Antibody Fv variants against bacterial ribosomal protein bS6

A helical aspartate, met by two heavy-chain loops of the starting antibody, marked this site on the small ribosomal subunit protein bS6. All structures and binding effects here were predicted, and none was measured.

Target: MPLYEHVMIARQDLSNTQAEGLIEHFGTVLSDNGGKLVDHEYWGVKTMAYKINKNRKGHYAFLRSDAPAPAVHEMERLMRLHDDVMRVLTIKVDEHAELPSVQMQKREERGDRRERR

Starting design: VH: QVQLVQSGGGVVQPRRSLRLSCAASGFTFSDYSMHWVRQAPGKGLEWVAVIYFVTGKKYYADSVKGRFTVSRDNSKNTLYLQMNSLRAEDTSVYYCARLQISIDSKSGELIYKMTWGQGTLVTVSS VL: QPVLTQPPSASGSPGQRVTISCSGSSSVYLDDDGNWYQQLPGTAPKLLIYSGSNRASGVPDRFSGSKSGTSASLAISGLQSEDEAVYYCAASDRSLFVARVFGGGTKLTVL

Computed backbone of the complex, before any changes:
């Protein structure tokens, strides 16, 4: 099946528990539509380049899916309609990169540098 | 055909422990969140616990927090509920369940459907 | 704590129409994904209504659901003796989107 990567941005005022529940919710949608959410990274609350509905920050989730295009389109449609999801970006890819992502690797490297000092 | 076959119930004394099992077949077990729901004799349904499949997070009803642990073994397609420090009020039929979130092709609305196991009676009495 | 409230009992004679109410606290999504279940004695609950008003496969037309704000209603028209059961409403927890909250159940007696 085709491989996709997604960035989902949820409203800043959600709890971390609620943001993780959104990931679970959309993973379940993929499972019921013939796809699979194969992996994820929750990047936490981050500052956006532009404000969305007066919000400067949002919960960023990186998602990797192995799913037929119709299932991905339905998941995106539902994400765009969801009251708590501000933005979704989807890219079709040839292969999924290994986790942890560069985002998580940079955090780990900064932590190691601090400990050495 | 989706099946959830439960085992592990019985009669147990207060403050003891019991582990319930739920063997799944007919679907890709690792692609779904799994739930425990219980029903005390003559009473209503009470959601007990969930284990997520994407994040692996676990959540519990307040009535069982700190005493019950949900877990899964995806290699065995089996869901577990470890029940510690059992009380008389834990006496119930325990159901495992799978939640589906599908889409009605005509309306575009979400269909939240629970598929239930057969239930396992746990009796906590002295 | 999320709460769904139902009357503990309801009754009707064969052929009559019965309604069962359900009201939710602000911590549940009753309006969007409210379900109704039928539980016959000694069996697991069976889905009747999903998304507030849609009948599940194989459910007779005399069962209907409606929703308004934080309330939902199950109506059974043409009441039959086999409708004697406990009926539950259910909805998603606003904190845990995939967790289900159940009402206390309504025992329907067919007179």

HC and LC denote the binder's heavy and light chains, each numbered sequentially. Residues without either label belong to the target.

For HC Tyr32→Lys, in CDR-H1, the model expected binding to rise. The tyrosine had rested against target Ser31 and Asp32 and hydrogen-bonded to the latter. Lysine formed a salt bridge with Asp32, and the CDR-H3 backbone gained hydrogen bonds to Asn33. These probably outweighed the loss of a salt bridge between HC Asp31 and Lys36. This variant became the working design.

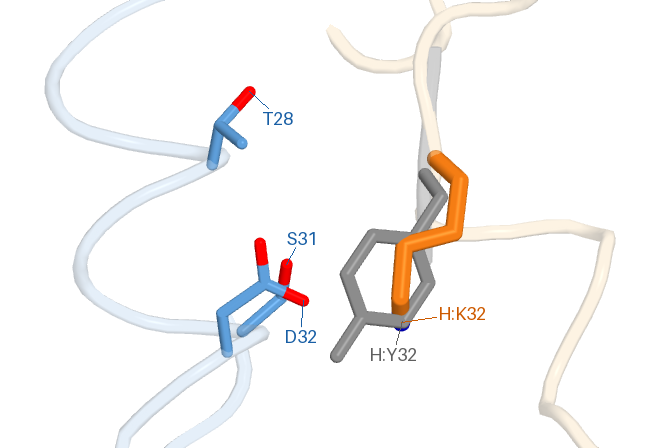
HC Tyr32→Lys beside target Thr28, Ser31 and Asp32, with the old side chain gray, the new one orange and target residues blue. These views use one predicted model apiece and draw its polar contacts as dashes; the discussion ignores those that don't recur across predictions.

With HC Ile103→Leu, in CDR-H3, the binder was predicted to bind more weakly than the working design. Isoleucine had touched target Asn33, Glu74 and Leu78. Leucine kept the backbone hydrogen bond to Asn33 but packed only against Glu74, suggesting that its branching fitted less well. Isoleucine stayed.

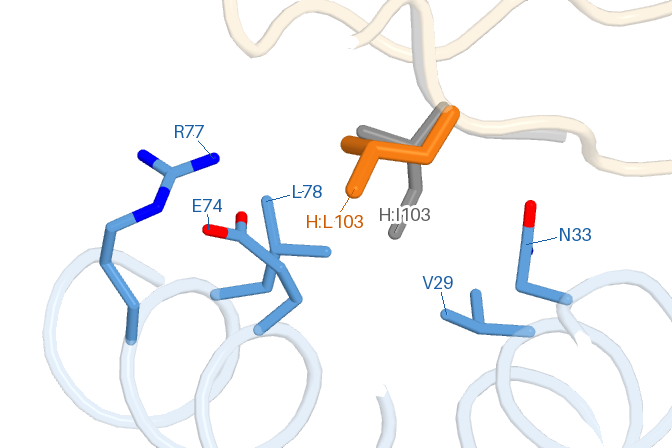
HC Ile103→Leu among target Asn33, Glu74 and Leu78.

The predicted verdict on HC Tyr52→Phe, Ile103→Leu and Tyr112→Leu together was much weaker binding. HC Tyr52 in CDR-H2 had lain against target Gly21 and Glu24, and HC Tyr112 in CDR-H3 against His25. The variant could not be placed reliably on the target, so no new contacts explained the result. It was dropped.

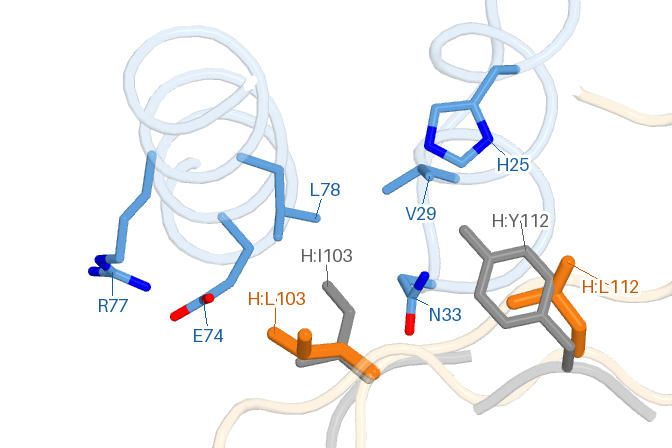
HC Ile103→Leu and Tyr112→Leu near target His25, Glu74 and Leu78.

For HC Lys32→Trp, Gly108→Arg and Leu110→Asn, the model expected binding to fall sharply. Tryptophan spread over target Thr28, Ser31 and Asp32 but gave up the salt bridge. In CDR-H3, the glycine's backbone hydrogen bond to Arg77 vanished, and the new arginine paired with Glu74 while sitting near Arg77's like charge. Asparagine only grazed Leu78, where leucine had made nonpolar contact. Any of these could have contributed, and none was kept.

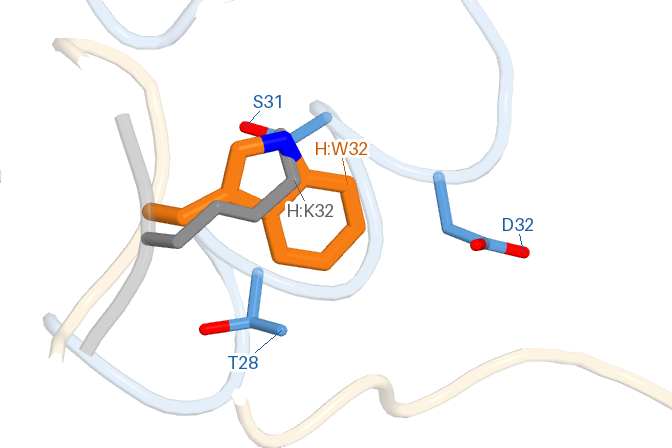
HC Lys32→Trp beside target Thr28, Ser31 and Asp32.

A variant carrying HC Ser102→His, HC Leu110→Trp and LC Phe97→Ser was predicted to bind far more weakly. Histidine added a hydrogen bond to the target Asp32 backbone, and tryptophan reached His25, Phe26 and Val29 as well as Leu78. In CDR-L3, however, phenylalanine had covered Gln18, Gly21, Leu22 and His82, whereas serine reached only Gly21. Losing that ring was a plausible cause, though it was not tested alone. The working design stood.

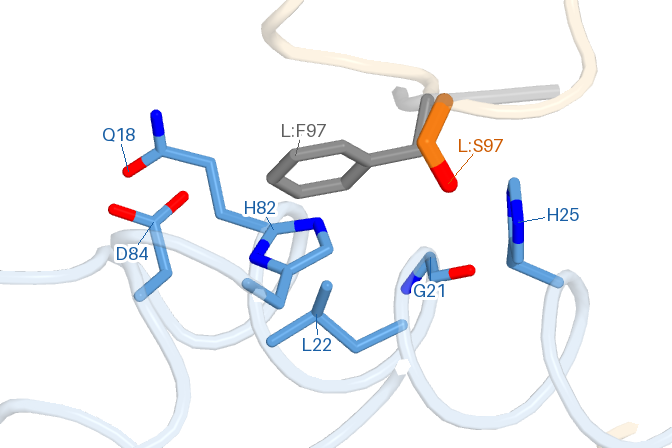
LC Phe97→Ser near target Gln18, Gly21, Leu22 and His82.

The computed verdict on HC Gln100→Gly with LC Phe97→Tyr was improved binding. Glycine in CDR-H3 largely gave up the glutamine's contact with target Asp32. Tyrosine preserved the phenylalanine's packing, added His25 and hydrogen-bonded to Asp84, while the LC Arg94 backbone bonded to Gln18. A hydroxyl-bearing ring seemed suited to this partly polar patch, but the two effects could not be separated. Both replacements were carried forward.

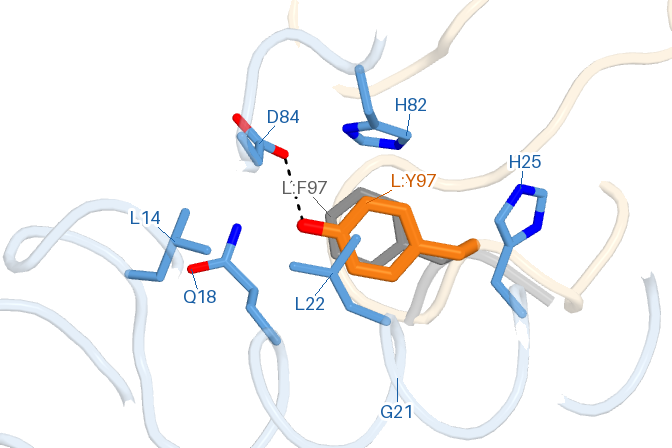
LC Phe97→Tyr among target Gln18, Leu22, His25, His82 and Asp84.

For HC Lys32→Tyr, HC Ser33→Val and LC Ser95→Gln, the model expected stronger binding. The restored tyrosine traded the salt bridge for packing and hydrogen bonds with target Asp32 and the Ser31 backbone. Valine in CDR-H1 scarcely reached Glu24, which serine had touched, but HC Thr55 gained hydrogen bonds to it. In CDR-L3, glutamine lay against Gln18, which the shorter serine had only brushed. All three entered the working design.

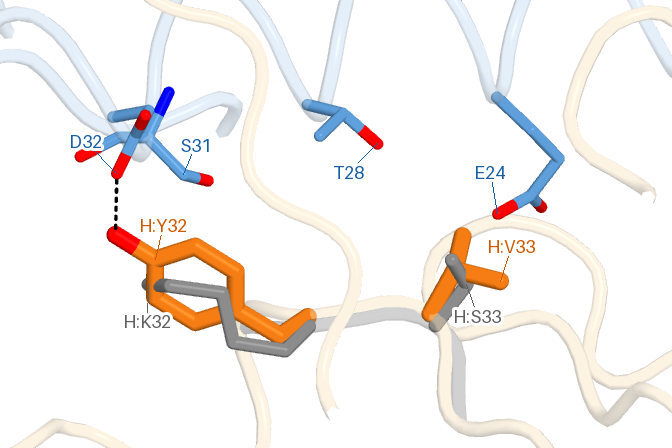
HC Lys32→Tyr and Ser33→Val near target Glu24, Thr28, Ser31 and Asp32.

With LC Val98→Leu, in CDR-L3, the binder was predicted to bind more weakly. Both side chains touched target Glu24 and His25, but HC Tyr52 lost contact with Gly21. The larger leucine may have disturbed nearby packing without gaining a partner. Valine was retained.

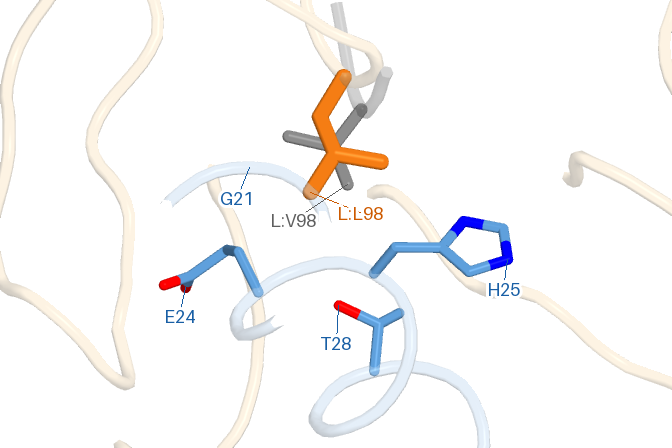
LC Val98→Leu beside target Gly21, Glu24 and His25.

The predicted verdict on HC Tyr59→Trp, in CDR-H2, was roughly steady binding. Either ring rested on target Thr17 alone, so the extra surface apparently offered little. LC Arg94 also came near the like-charged Arg11. Tyrosine stayed.

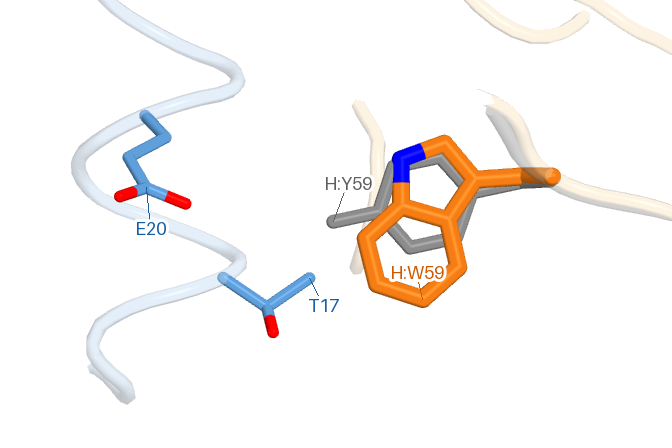
HC Tyr59→Trp near target Thr17 and Glu20.

For HC Ile101→Phe with LC Val98→Leu, the model expected a large fall in binding. Phenylalanine in CDR-H3 touched the same target His25, Thr28 and Val29 as isoleucine, but lost the backbone hydrogen bond to Asn33. Asp32 also lost its salt bridge with HC Arg98 and its bond to the HC Ser102 backbone. The light-chain leucine again touched Glu24 and His25. Since it had cost less alone, the bulky ring probably added to the damage by shifting the loop. Neither was kept.

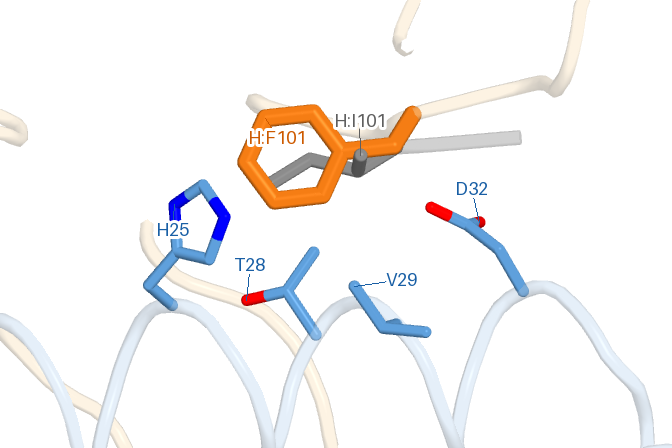
HC Ile101→Phe against target His25, Thr28, Val29 and Asp32.

With LC Gln95→Ser, the binder was predicted to bind more weakly than the working design. Packing against target Gln18 shrank to a glancing contact, and relief of a like-charge approach between LC Asp31 and Asp83 apparently did not compensate. This reversal supported a contribution from glutamine to the earlier three-part gain, and glutamine remained.

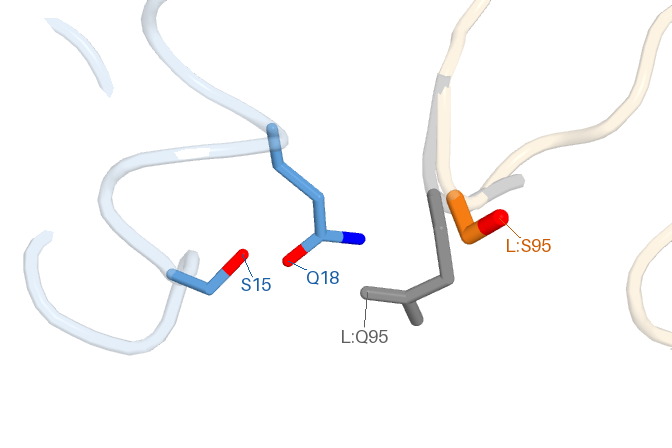
LC Gln95→Ser near target Ser15 and Gln18.

The computed verdict on HC Ile103→Ser was about level binding. Serine exchanged packing against target Asn33, Glu74 and Leu78 for a hydrogen bond to Glu74, while neighbouring backbone bonds to Asp32 and Asn33 were lost. The new polar contact may have offset the losses, a compensation leucine had lacked. The working design was unchanged.

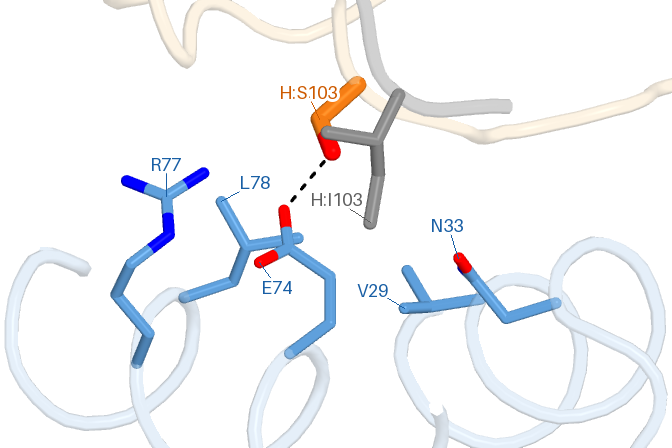
HC Ile103→Ser among target Asn33, Glu74 and Leu78.

For HC Ile101→Gln with Ile103→Asn, the model expected binding to drop steeply. Glutamine hydrogen-bonded to the target Val29 backbone but no longer covered His25 or Thr28, and asparagine lost touch with Glu74 and Leu78. The HC Arg98 salt bridge to Asp32 and the HC Gly108 bond to Arg77 also disappeared. Removing both nonpolar side chains probably loosened CDR-H3, and the variant was discarded.

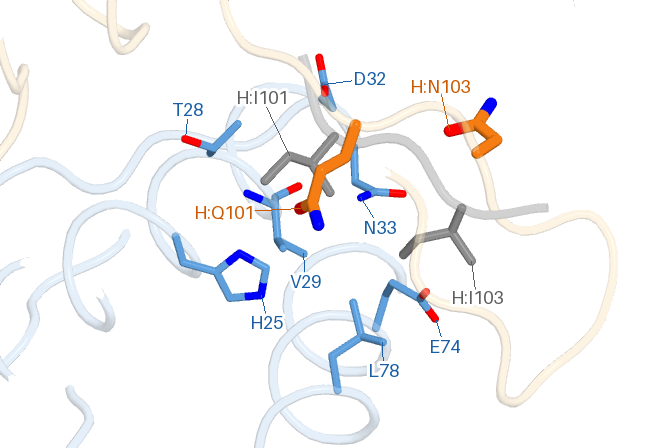
HC Ile101→Gln and Ile103→Asn near target His25, Val29, Glu74 and Leu78.

With HC Val33→Ser, the binder was predicted to bind about as strongly as the working design. Serine regained contact with target Glu24, while HC Thr55 lost its hydrogen bonds there, apparently an even trade. Valine stayed, though it seemed to add little.

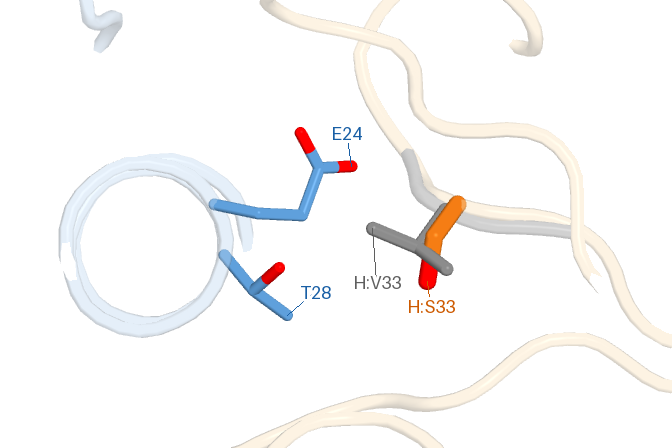
HC Val33→Ser beside target Glu24 and Thr28.

The best design overall differed from the start by HC Ser33→Val, HC Gln100→Gly, LC Ser95→Gln and LC Phe97→Tyr. It had a confidently modelled interface and was predicted to bind far more strongly than the starting design.

Final design: VH: QVQLVQSGGGVVQPRRSLRLSCAASGFTFSDYVMHWVRQAPGKGLEWVAVIYFVTGKKYYADSVKGRFTVSRDNSKNTLYLQMNSLRAEDTSVYYCARLGISIDSKSGELIYKMTWGQGTLVTVSS VL: QPVLTQPPSASGSPGQRVTISCSGSSSVYLDDDGNWYQQLPGTAPKLLIYSGSNRASGVPDRFSGSKSGTSASLAISGLQSEDEAVYYCAASDRQLYVARVFGGGTKLTVL

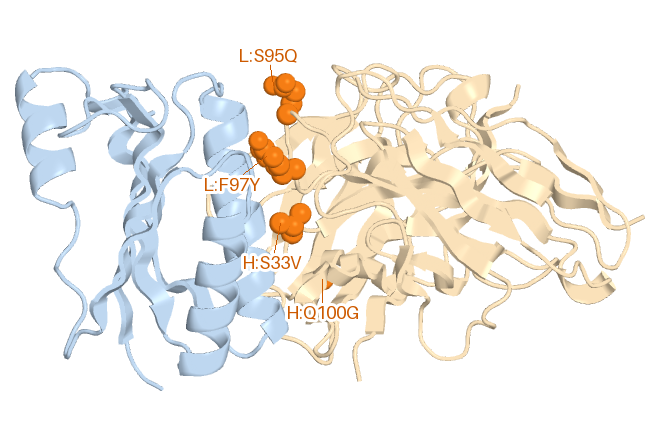
The final complex, with the target pale blue, the binder pale orange and side chains differing from the start as orange spheres.

The predictions favored a binder that surrounded target Asp32 with polar partners: tyrosine or lysine at HC 32, HC Arg98 and the CDR-H3 backbone. They favored isoleucine at HC 101 over His25, Thr28 and Val29, and leucine at HC 110 against Leu78, although these positions changed only in combinations. CDR-H2 supplied packing and hydrogen bonds around Glu24. On the light chain, the preferred arrangement had tyrosine at 97 spanning Leu22, His82 and Asp84, glutamine at 95 reaching Gln18, and a compact valine at 98.

HC 33 tolerated serine or valine, HC 59 tyrosine or tryptophan, and HC 103 isoleucine or serine. The predictions argued against leucine at HC 103 or LC 98 and against serine at LC 95. With less certainty, they also disfavored a bulky or polar residue at HC 101, arginine at HC 108 beside Arg77, and removal of the ring at LC 97.